Mutating a minibinder against an alpha/beta fold hydrolase

The target is an alpha/beta fold hydrolase: MYYEIHGTGKPLVLLHGGLGVIGMFAQLLPALAESRQVIAVELEAHGRTAHLDRPMSFEQMADDIAALIKQLGLNQADLFGYSLGGGVALHTAIRHPDVVRKLVVVSATYKSDGWYPELRAGMRSINAEAAKAWVGSPMHQAYVSVAPKPEDWPTLVTKMGQLVGQEYDWSEAVSALKTPTMIVVGDADGVRTAHAVEFFELLGGGKRDGGWDGSGMSNARLAILPATTHYNIFSSPALAAVVIPFLDAPTPEAK

The starting binder: SLYWFYTYAFYLMMLGSAGLVSDEMLERFVERVERDGIRVEVERRPREDDDDDDKSMVVIRELN

Backbone model:
Amino acid sequence: MYYEIHGTGKPLVLLHGGLGVIGMFAQLLPALAESRQVIAVELEAHGRTAHLDRPMSFEQMADDIAALIKQLGLNQADLFGYSLGGGVALHTAIRHPDVVRKLVVVSATYKSDGWYPELRAGMRSINAEAAKAWVGSPMHQAYVSVAPKPEDWPTLVTKMGQLVGQEYDWSEAVSALKTPTMIVVGDADGVRTAHAVEFFELLGGGKRDGGWDGSGMSNARLAILPATTHYNIFSSPALAAVVIPFLDAPTPEAK
Amino acid sequence: SLYWFYTYAFYLMMLGSAGLVSDEMLERFVERVERDGIRVEVERRPREDDDDDDKSMVVIRELN
């Protein structure tokens, strides 16, 4: 799995969205790396990382992230995932809670109906025909500019479509998750705003008044960024501004 | 970084494959990217087994 290390300090693994590469975080990555060690990865079949002769799955990509954390000699790392990478980060924390200190899930869901219906329709349309039609597109050009085997473009698109087009409900696993977790969405994101609130509540958030001293606060956090979409959130200065305080806050005592 | 352009184009092509992109949306996209000096070609293509223009694929290419 291809990765780059930027900055020094507490480790943070940074996971891109579908058809993405590390370069999508051109604004976010430097902002995070000012105060921490950022380990930016390219997920299975994406960018500089070769595909494998197997279906793409959240579980296998999560196991690959956990393996990287251990390979780098880290006891734990923070995780930050956007969209597809949000699902991978979530599954990493669920499957390998011992190597994940804090989790940030940006513009992602715990259940497939958490996306607006038009996005689900679009996701289900990602297939081999789309891969052919999209040759010469900006996303295809971004892939071929870094991929060691540019001819693998149809494999990437087909596998990603099979993955993101699935029906799923991870409610039970999320309700059992103990990892301090922040949910971030835009108020005009592809994730239904009510779904983001439900996600936060499954993590133990929104259950009571936190009190004047904050003693009633859960380990979960929620940010809904105003005037922000699925497609501009990773370029927004507001994203780093809400995430960094969460990562820097003391870890609460286990409950 | 051009990733906002890549993501924006991908979104429109994805929704277009589902028949959910209007000509107005494509015009707004062209206006938006041209503001940053990016030139694009936008095309509607029939699907291989379907002549319905409402279900046409949307293809976006950057012009050199």

All structures and outcomes here are computed predictions, and none has been tested by experiment.

Problem: Binder Tyr11 rests against target Tyr231. How does mutating tyrosine 11 to phenylalanine alter the interaction?

Solution: Predicted binding is about the same, so the starting design remains the running best. Phe11 still meets Tyr231, suggesting that the hydroxyl is dispensable.

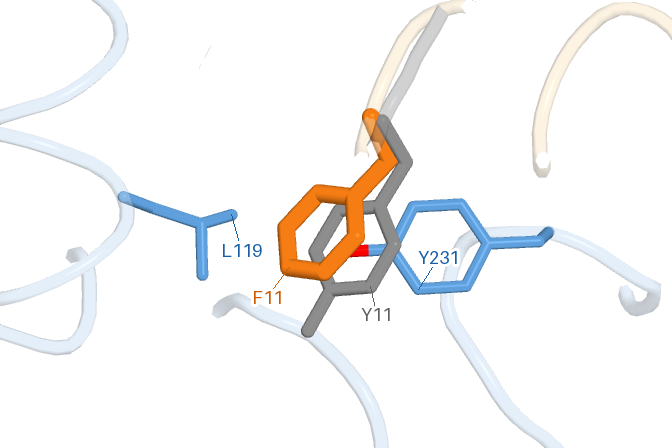
Tyrosine 11 to phenylalanine near target Leu119 and Tyr231, with the old side chain gray, the new one orange and target residues blue. The close-ups each come from a single predicted structure, whose polar contacts are dashed; the text counts only contacts that most of the models share.

Problem: Does tyrosine 11 to leucine, at that same contact, make the binder less effective?

Solution: Yes, predicted binding weakens, and tyrosine stays. Leu11 also touches target Tyr231, and contacts appear elsewhere, but an aromatic ring probably fits this neighbor better.

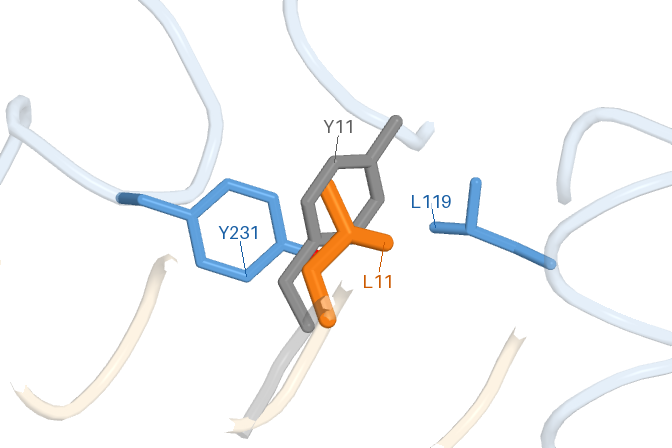
Tyrosine 11 to leucine near target Leu119 and Tyr231.

Problem: Binder Trp4 has no steady target contact, Phe10 meets target Leu19, Ile126, Trp134 and Met139, and Met13 meets target Trp134 and Ser137. Should combining tryptophan 4 to leucine, phenylalanine 10 to tyrosine and methionine 13 to threonine be avoided?

Solution: Yes, predicted binding drops sharply, and the variant is discarded. No reliable complex emerges. Hydroxyls may suit this greasy patch poorly, though no single mutation can be blamed.

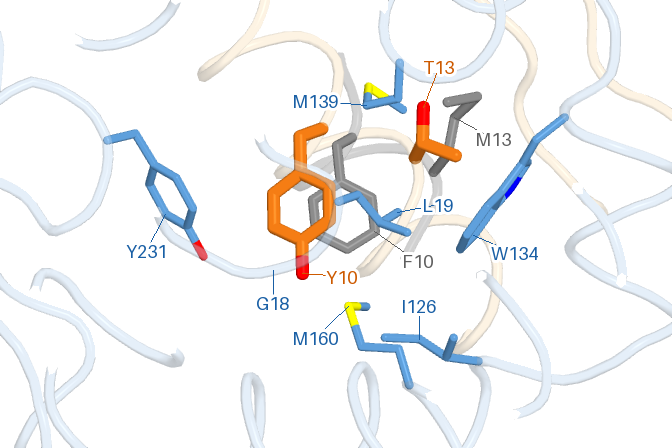
Phenylalanine 10 to tyrosine and methionine 13 to threonine near target Leu19, Ile126, Trp134 and Met139.

Problem: Binder Phe5 lies against target Pro138. Does phenylalanine 5 to methionine improve binding, or is it a liability?

Solution: It is a predicted liability and is dropped. Methionine still reaches Pro138, and binder Tyr11 gains a hydrogen bond to target His230, but a flat ring likely covers proline better.

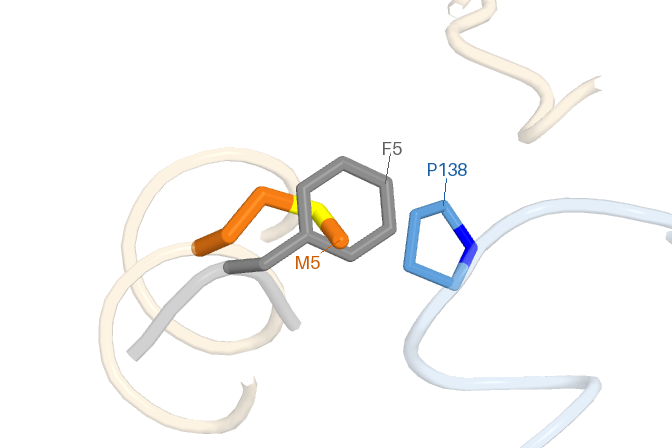
Phenylalanine 5 to methionine beside target Pro138.

Problem: Ile60, on the binder's second strand, only grazes target Gly136, Ser137 and Pro138. How does isoleucine 60 to tryptophan alter the interaction?

Solution: The modelled interaction is greatly diminished, so isoleucine stays. The binder cannot be placed with confidence, perhaps because tryptophan crowds this edge or disturbs the strand.

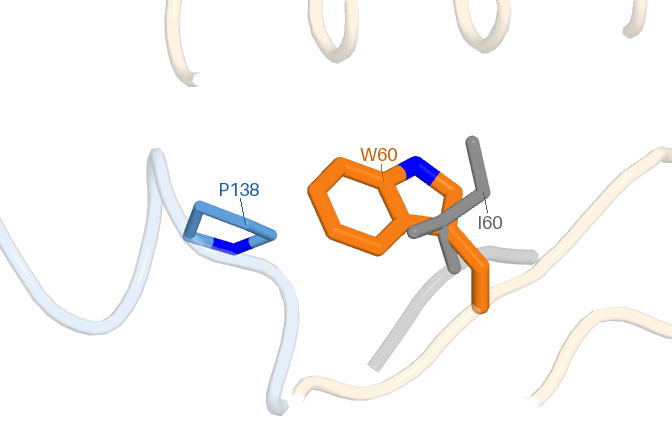
Isoleucine 60 to tryptophan beside target Pro138.

Problem: Tyr3, early in the binder's first helix, contacts target Met24. Does tyrosine 3 to phenylalanine make the binder less effective?

Solution: No, it is predicted to be about equally effective, and the running best stands. Phe3 touches target Met24 and Phe234, so the hydroxyl seems to matter little.

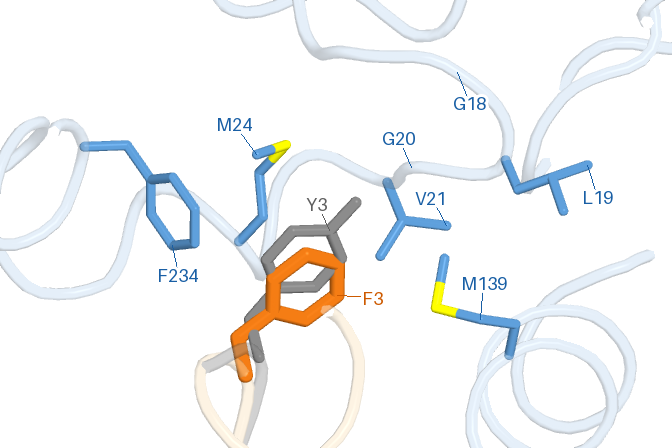
Tyrosine 3 to phenylalanine near target Met24 and Phe234.

Problem: Should phenylalanine 5 to glycine, at the binder's contact with target Pro138, be avoided?

Solution: Yes, expected binding falls steeply, and Phe5 is retained. No convincing complex forms. Glycine removes the ring and may also loosen the helix.

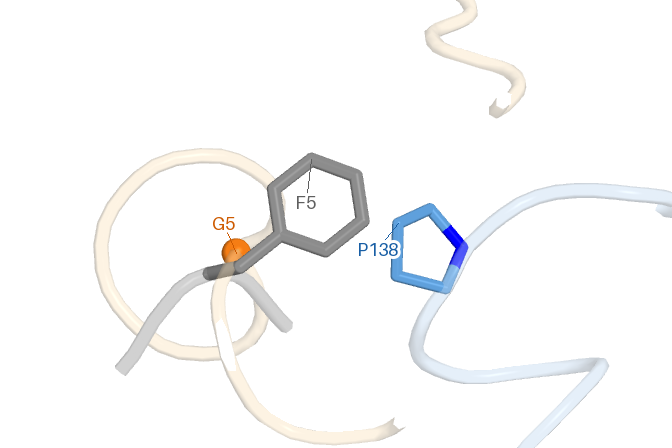
Phenylalanine 5 to glycine beside target Pro138.

Problem: Binder Tyr3, Ala18 and Leu20 touch target Met24, Ala121 and Glu118, respectively. Do tyrosine 3 to phenylalanine, alanine 18 to serine and leucine 20 to lysine together help or hurt?

Solution: They hurt predicted binding and are set aside. Phe3 reaches further target residues, but Ser18 and Lys20 hold no steady contact. Since Phe3 alone is neutral, the polar replacements are the likelier cause.

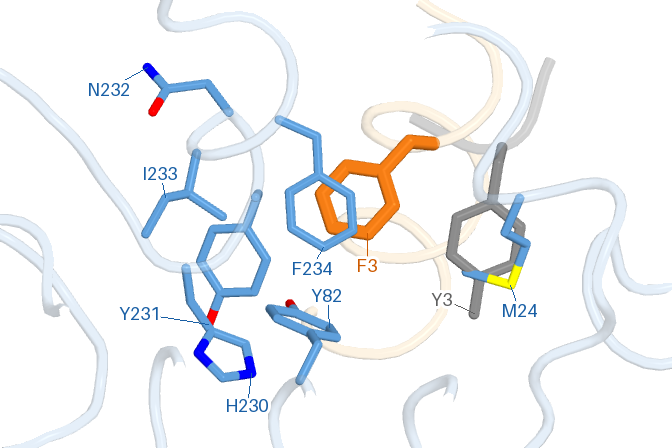
Tyrosine 3 to phenylalanine near target Met24, Tyr82, Tyr231, Ile233 and Phe234.

Problem: Leu20, in a binder loop, leans on target Glu118. How does leucine 20 to alanine alter the interaction?

Solution: It leaves predicted binding essentially unaltered and is not adopted. Ala20 hardly reaches Glu118, while binder Tyr11 and Leu15 gain contacts that may compensate.

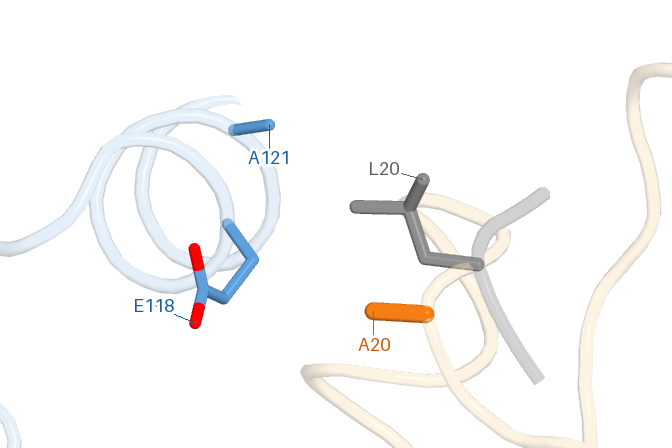
Leucine 20 to alanine near target Glu118 and Ala121.

Problem: Met57, on the binder's second strand, sits against target Glu129, Ala130 and Ala133. Does methionine 57 to leucine make the binder less effective?

Solution: No, it is predicted to be more effective and becomes the running best. Leu57 keeps the Glu129 and Ala130 contacts, and backbone hydrogen bonds appear from binder Met14 to target Ser125 and binder Val58 to target Trp134. The shorter side chain may let the strand settle closer.

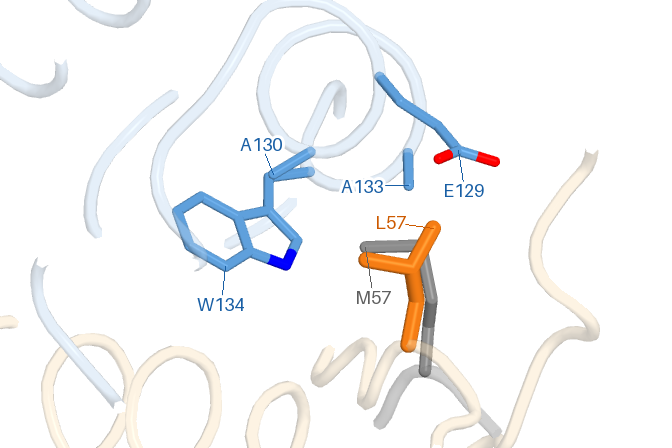
Methionine 57 to leucine near target Glu129, Ala130, Ala133 and Trp134.

Problem: Besides its backbone bond to target Ser125, binder Met14 nestles against target Gly122 and Ile126. Should methionine 14 to tyrosine be avoided?

Solution: Yes, computed binding is far worse, so methionine stays. No dependable arrangement is found. A rigid ring probably cannot fit so close to the target helix.

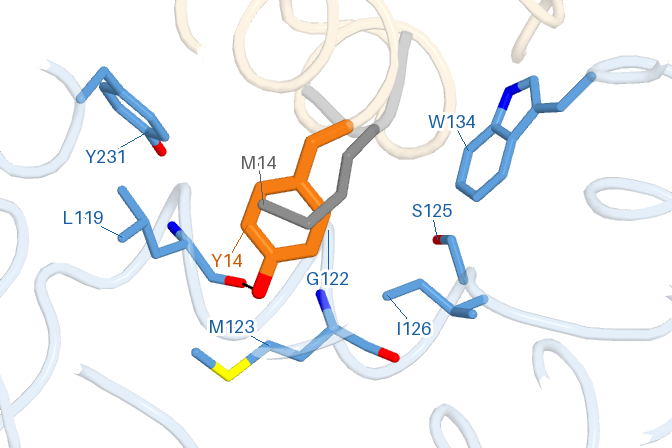
Methionine 14 to tyrosine near target Gly122, Met123, Ser125 and Ile126.

Problem: In the running best, binder Arg61 only brushes target Ala133 and the loop from Val135 to Pro138. Does arginine 61 to lysine improve binding, or is it a liability?

Solution: Neither; it is predicted to be neutral, and arginine remains. Lysine skims the same loop with the same charge, which may explain the tolerance.

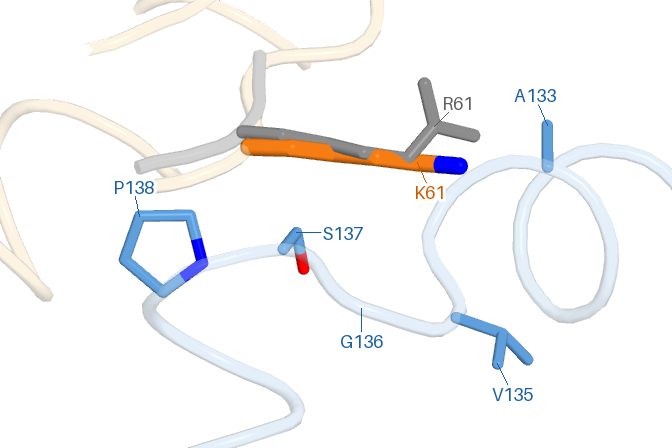
Arginine 61 to lysine near target Val135, Gly136, Ser137 and Pro138.

Problem: Binder Tyr3 now touches target Val21, Gly23 and Met24. How does tyrosine 3 to tryptophan alter the interaction?

Solution: The predicted interaction is enhanced, and Trp3 joins Leu57 in the running best. It keeps those contacts, adds target Gly20, Met139 and Ala142, and hydrogen bonds to the Gly23 backbone. The larger ring appears to bridge two stretches of the target.

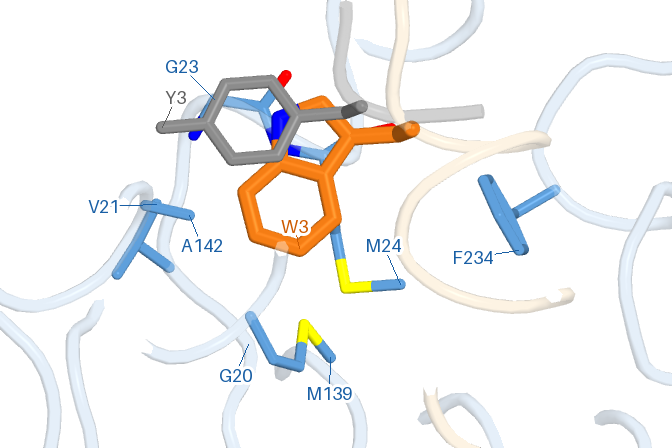
Tyrosine 3 to tryptophan near target Gly20, Val21, Gly23, Met24, Met139 and Ala142.

Problem: Binder Leu15 grazes target Glu118 and Leu119, while binder Leu20 and Val59 rest on target Glu118 and Ala133, respectively. Do leucine 15 to proline, leucine 20 to glycine and valine 59 to leucine together make the binder less effective?

Solution: Yes, far less in the prediction, and none is kept. The binder's placement becomes uncertain. Proline could break the helix, but its effect is not isolated.

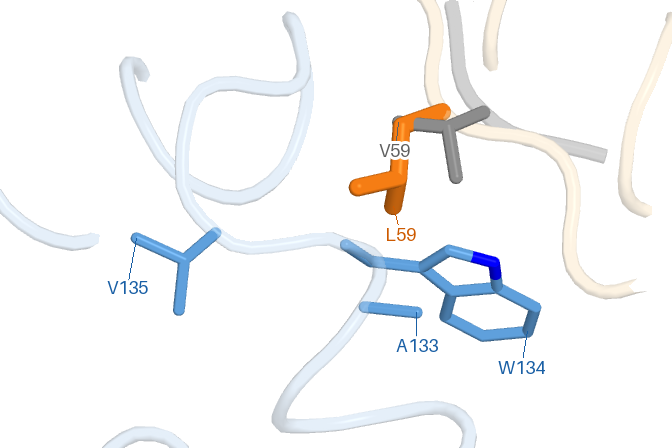
Valine 59 to leucine, laid onto the earlier design's pose, near target Ala133, Trp134 and Val135.

Problem: Binder Thr7 touches target Tyr231 and Phe234 and hydrogen bonds to the Tyr231 backbone. Should threonine 7 to glutamine be avoided?

Solution: Not necessarily; it is modelled as neutral, though threonine stays. Gln7 touches both residues without that bond, and binder Trp3 loses its bond to target Gly23, suggesting that neither bond is essential.

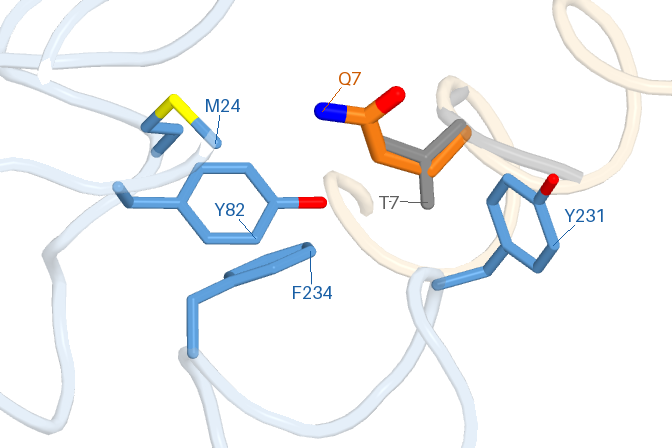
Threonine 7 to glutamine near target Tyr231 and Phe234.

Problem: Binder Ser17 lightly touches target Ser125 and Trp134, binder Arg45 grazes target Ala133, and binder Glu62 has no steady contact. Do serine 17 to alanine, arginine 45 to valine and glutamate 62 to arginine improve binding, or are they a liability?

Solution: They improve predicted binding, and all enter the running best. Ala17 remains peripheral, and Val45 and Arg62 make no steady contact, so direct contacts do not explain the gain. Binder Leu57 regains target Ala133, and binder Asp49 no longer lies near the like-charged target Glu129, which may help.

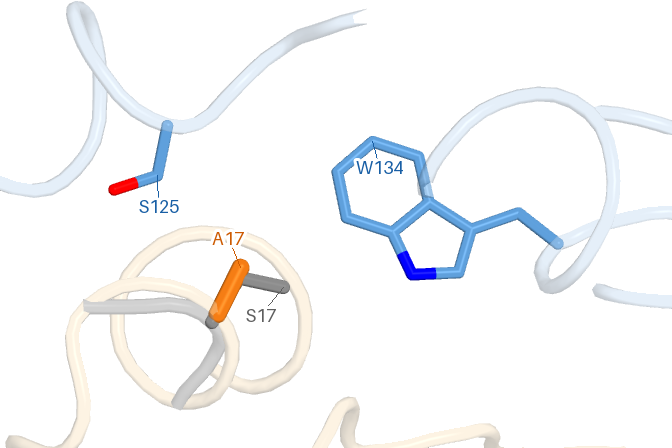
Serine 17 to alanine near target Ser125 and Trp134.

Problem: Binder Trp3 spans the target patch around Met24 and Met139, binder Ala18 meets target Ala121, and binder Glu48 makes a backbone hydrogen bond to target Glu129 despite their like charges. How do tryptophan 3 to serine, alanine 18 to methionine and glutamate 48 to arginine alter the interaction?

Solution: The predicted interaction is greatly diminished, and the variant is dropped. No trustworthy complex results. Losing the large ring is a plausible cause, although the other mutations may contribute.

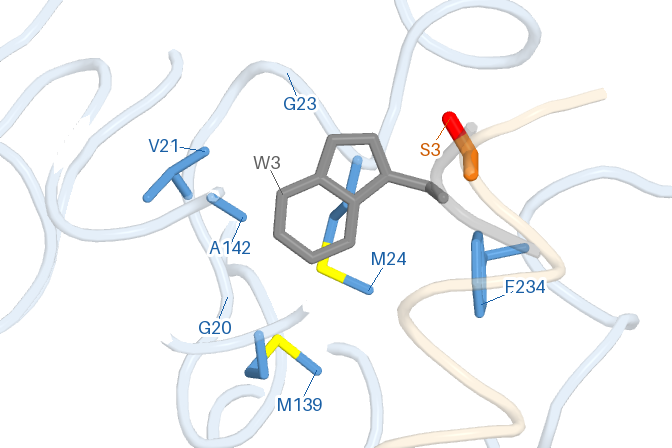
Tryptophan 3 to serine, laid onto the earlier design's pose, near target Val21, Met24, Met139 and Ala142.

The overall best design carries Trp3, Ala17, Val45, Leu57 and Arg62. Its complex is modelled with confidence, and it is predicted to bind far better than the start: SLWWFYTYAFYLMMLGAAGLVSDEMLERFVERVERDGIRVEVERVPREDDDDDDKSLVVIRRLN

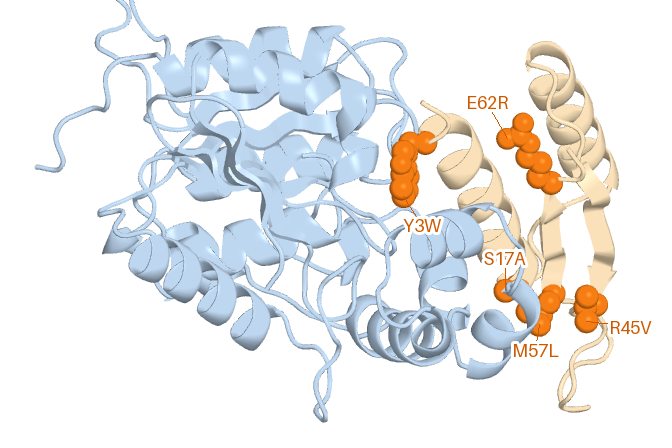
The final complex, with the target pale blue, the binder pale orange and side chains that differ from the start as orange spheres.

The predictions favor a binder helix with a broad aromatic face. Tryptophan does best at position 3, between target Met24 and Met139, and phenylalanine at position 5, against target Pro138. Either tyrosine or phenylalanine serves at position 11, beside target Tyr231. Binder Phe10, Met13 and Ala18 supply further nonpolar contacts, though they are changed only in combinations, and flexible methionine is preferred to tyrosine at position 14.

Along the binder's second strand, the predictions favor leucine at position 57, with the Val58 backbone bonded to target Trp134. Ala17, Val45 and Arg62 are favored as a group, while positions 7, 20 and 61 tolerate the single mutations tried. The predictions argue against giving up the rings at positions 5 and 11, adding bulky rings at 14 or 60, and using combinations that put polar residues on the helix's nonpolar contacts or proline within it.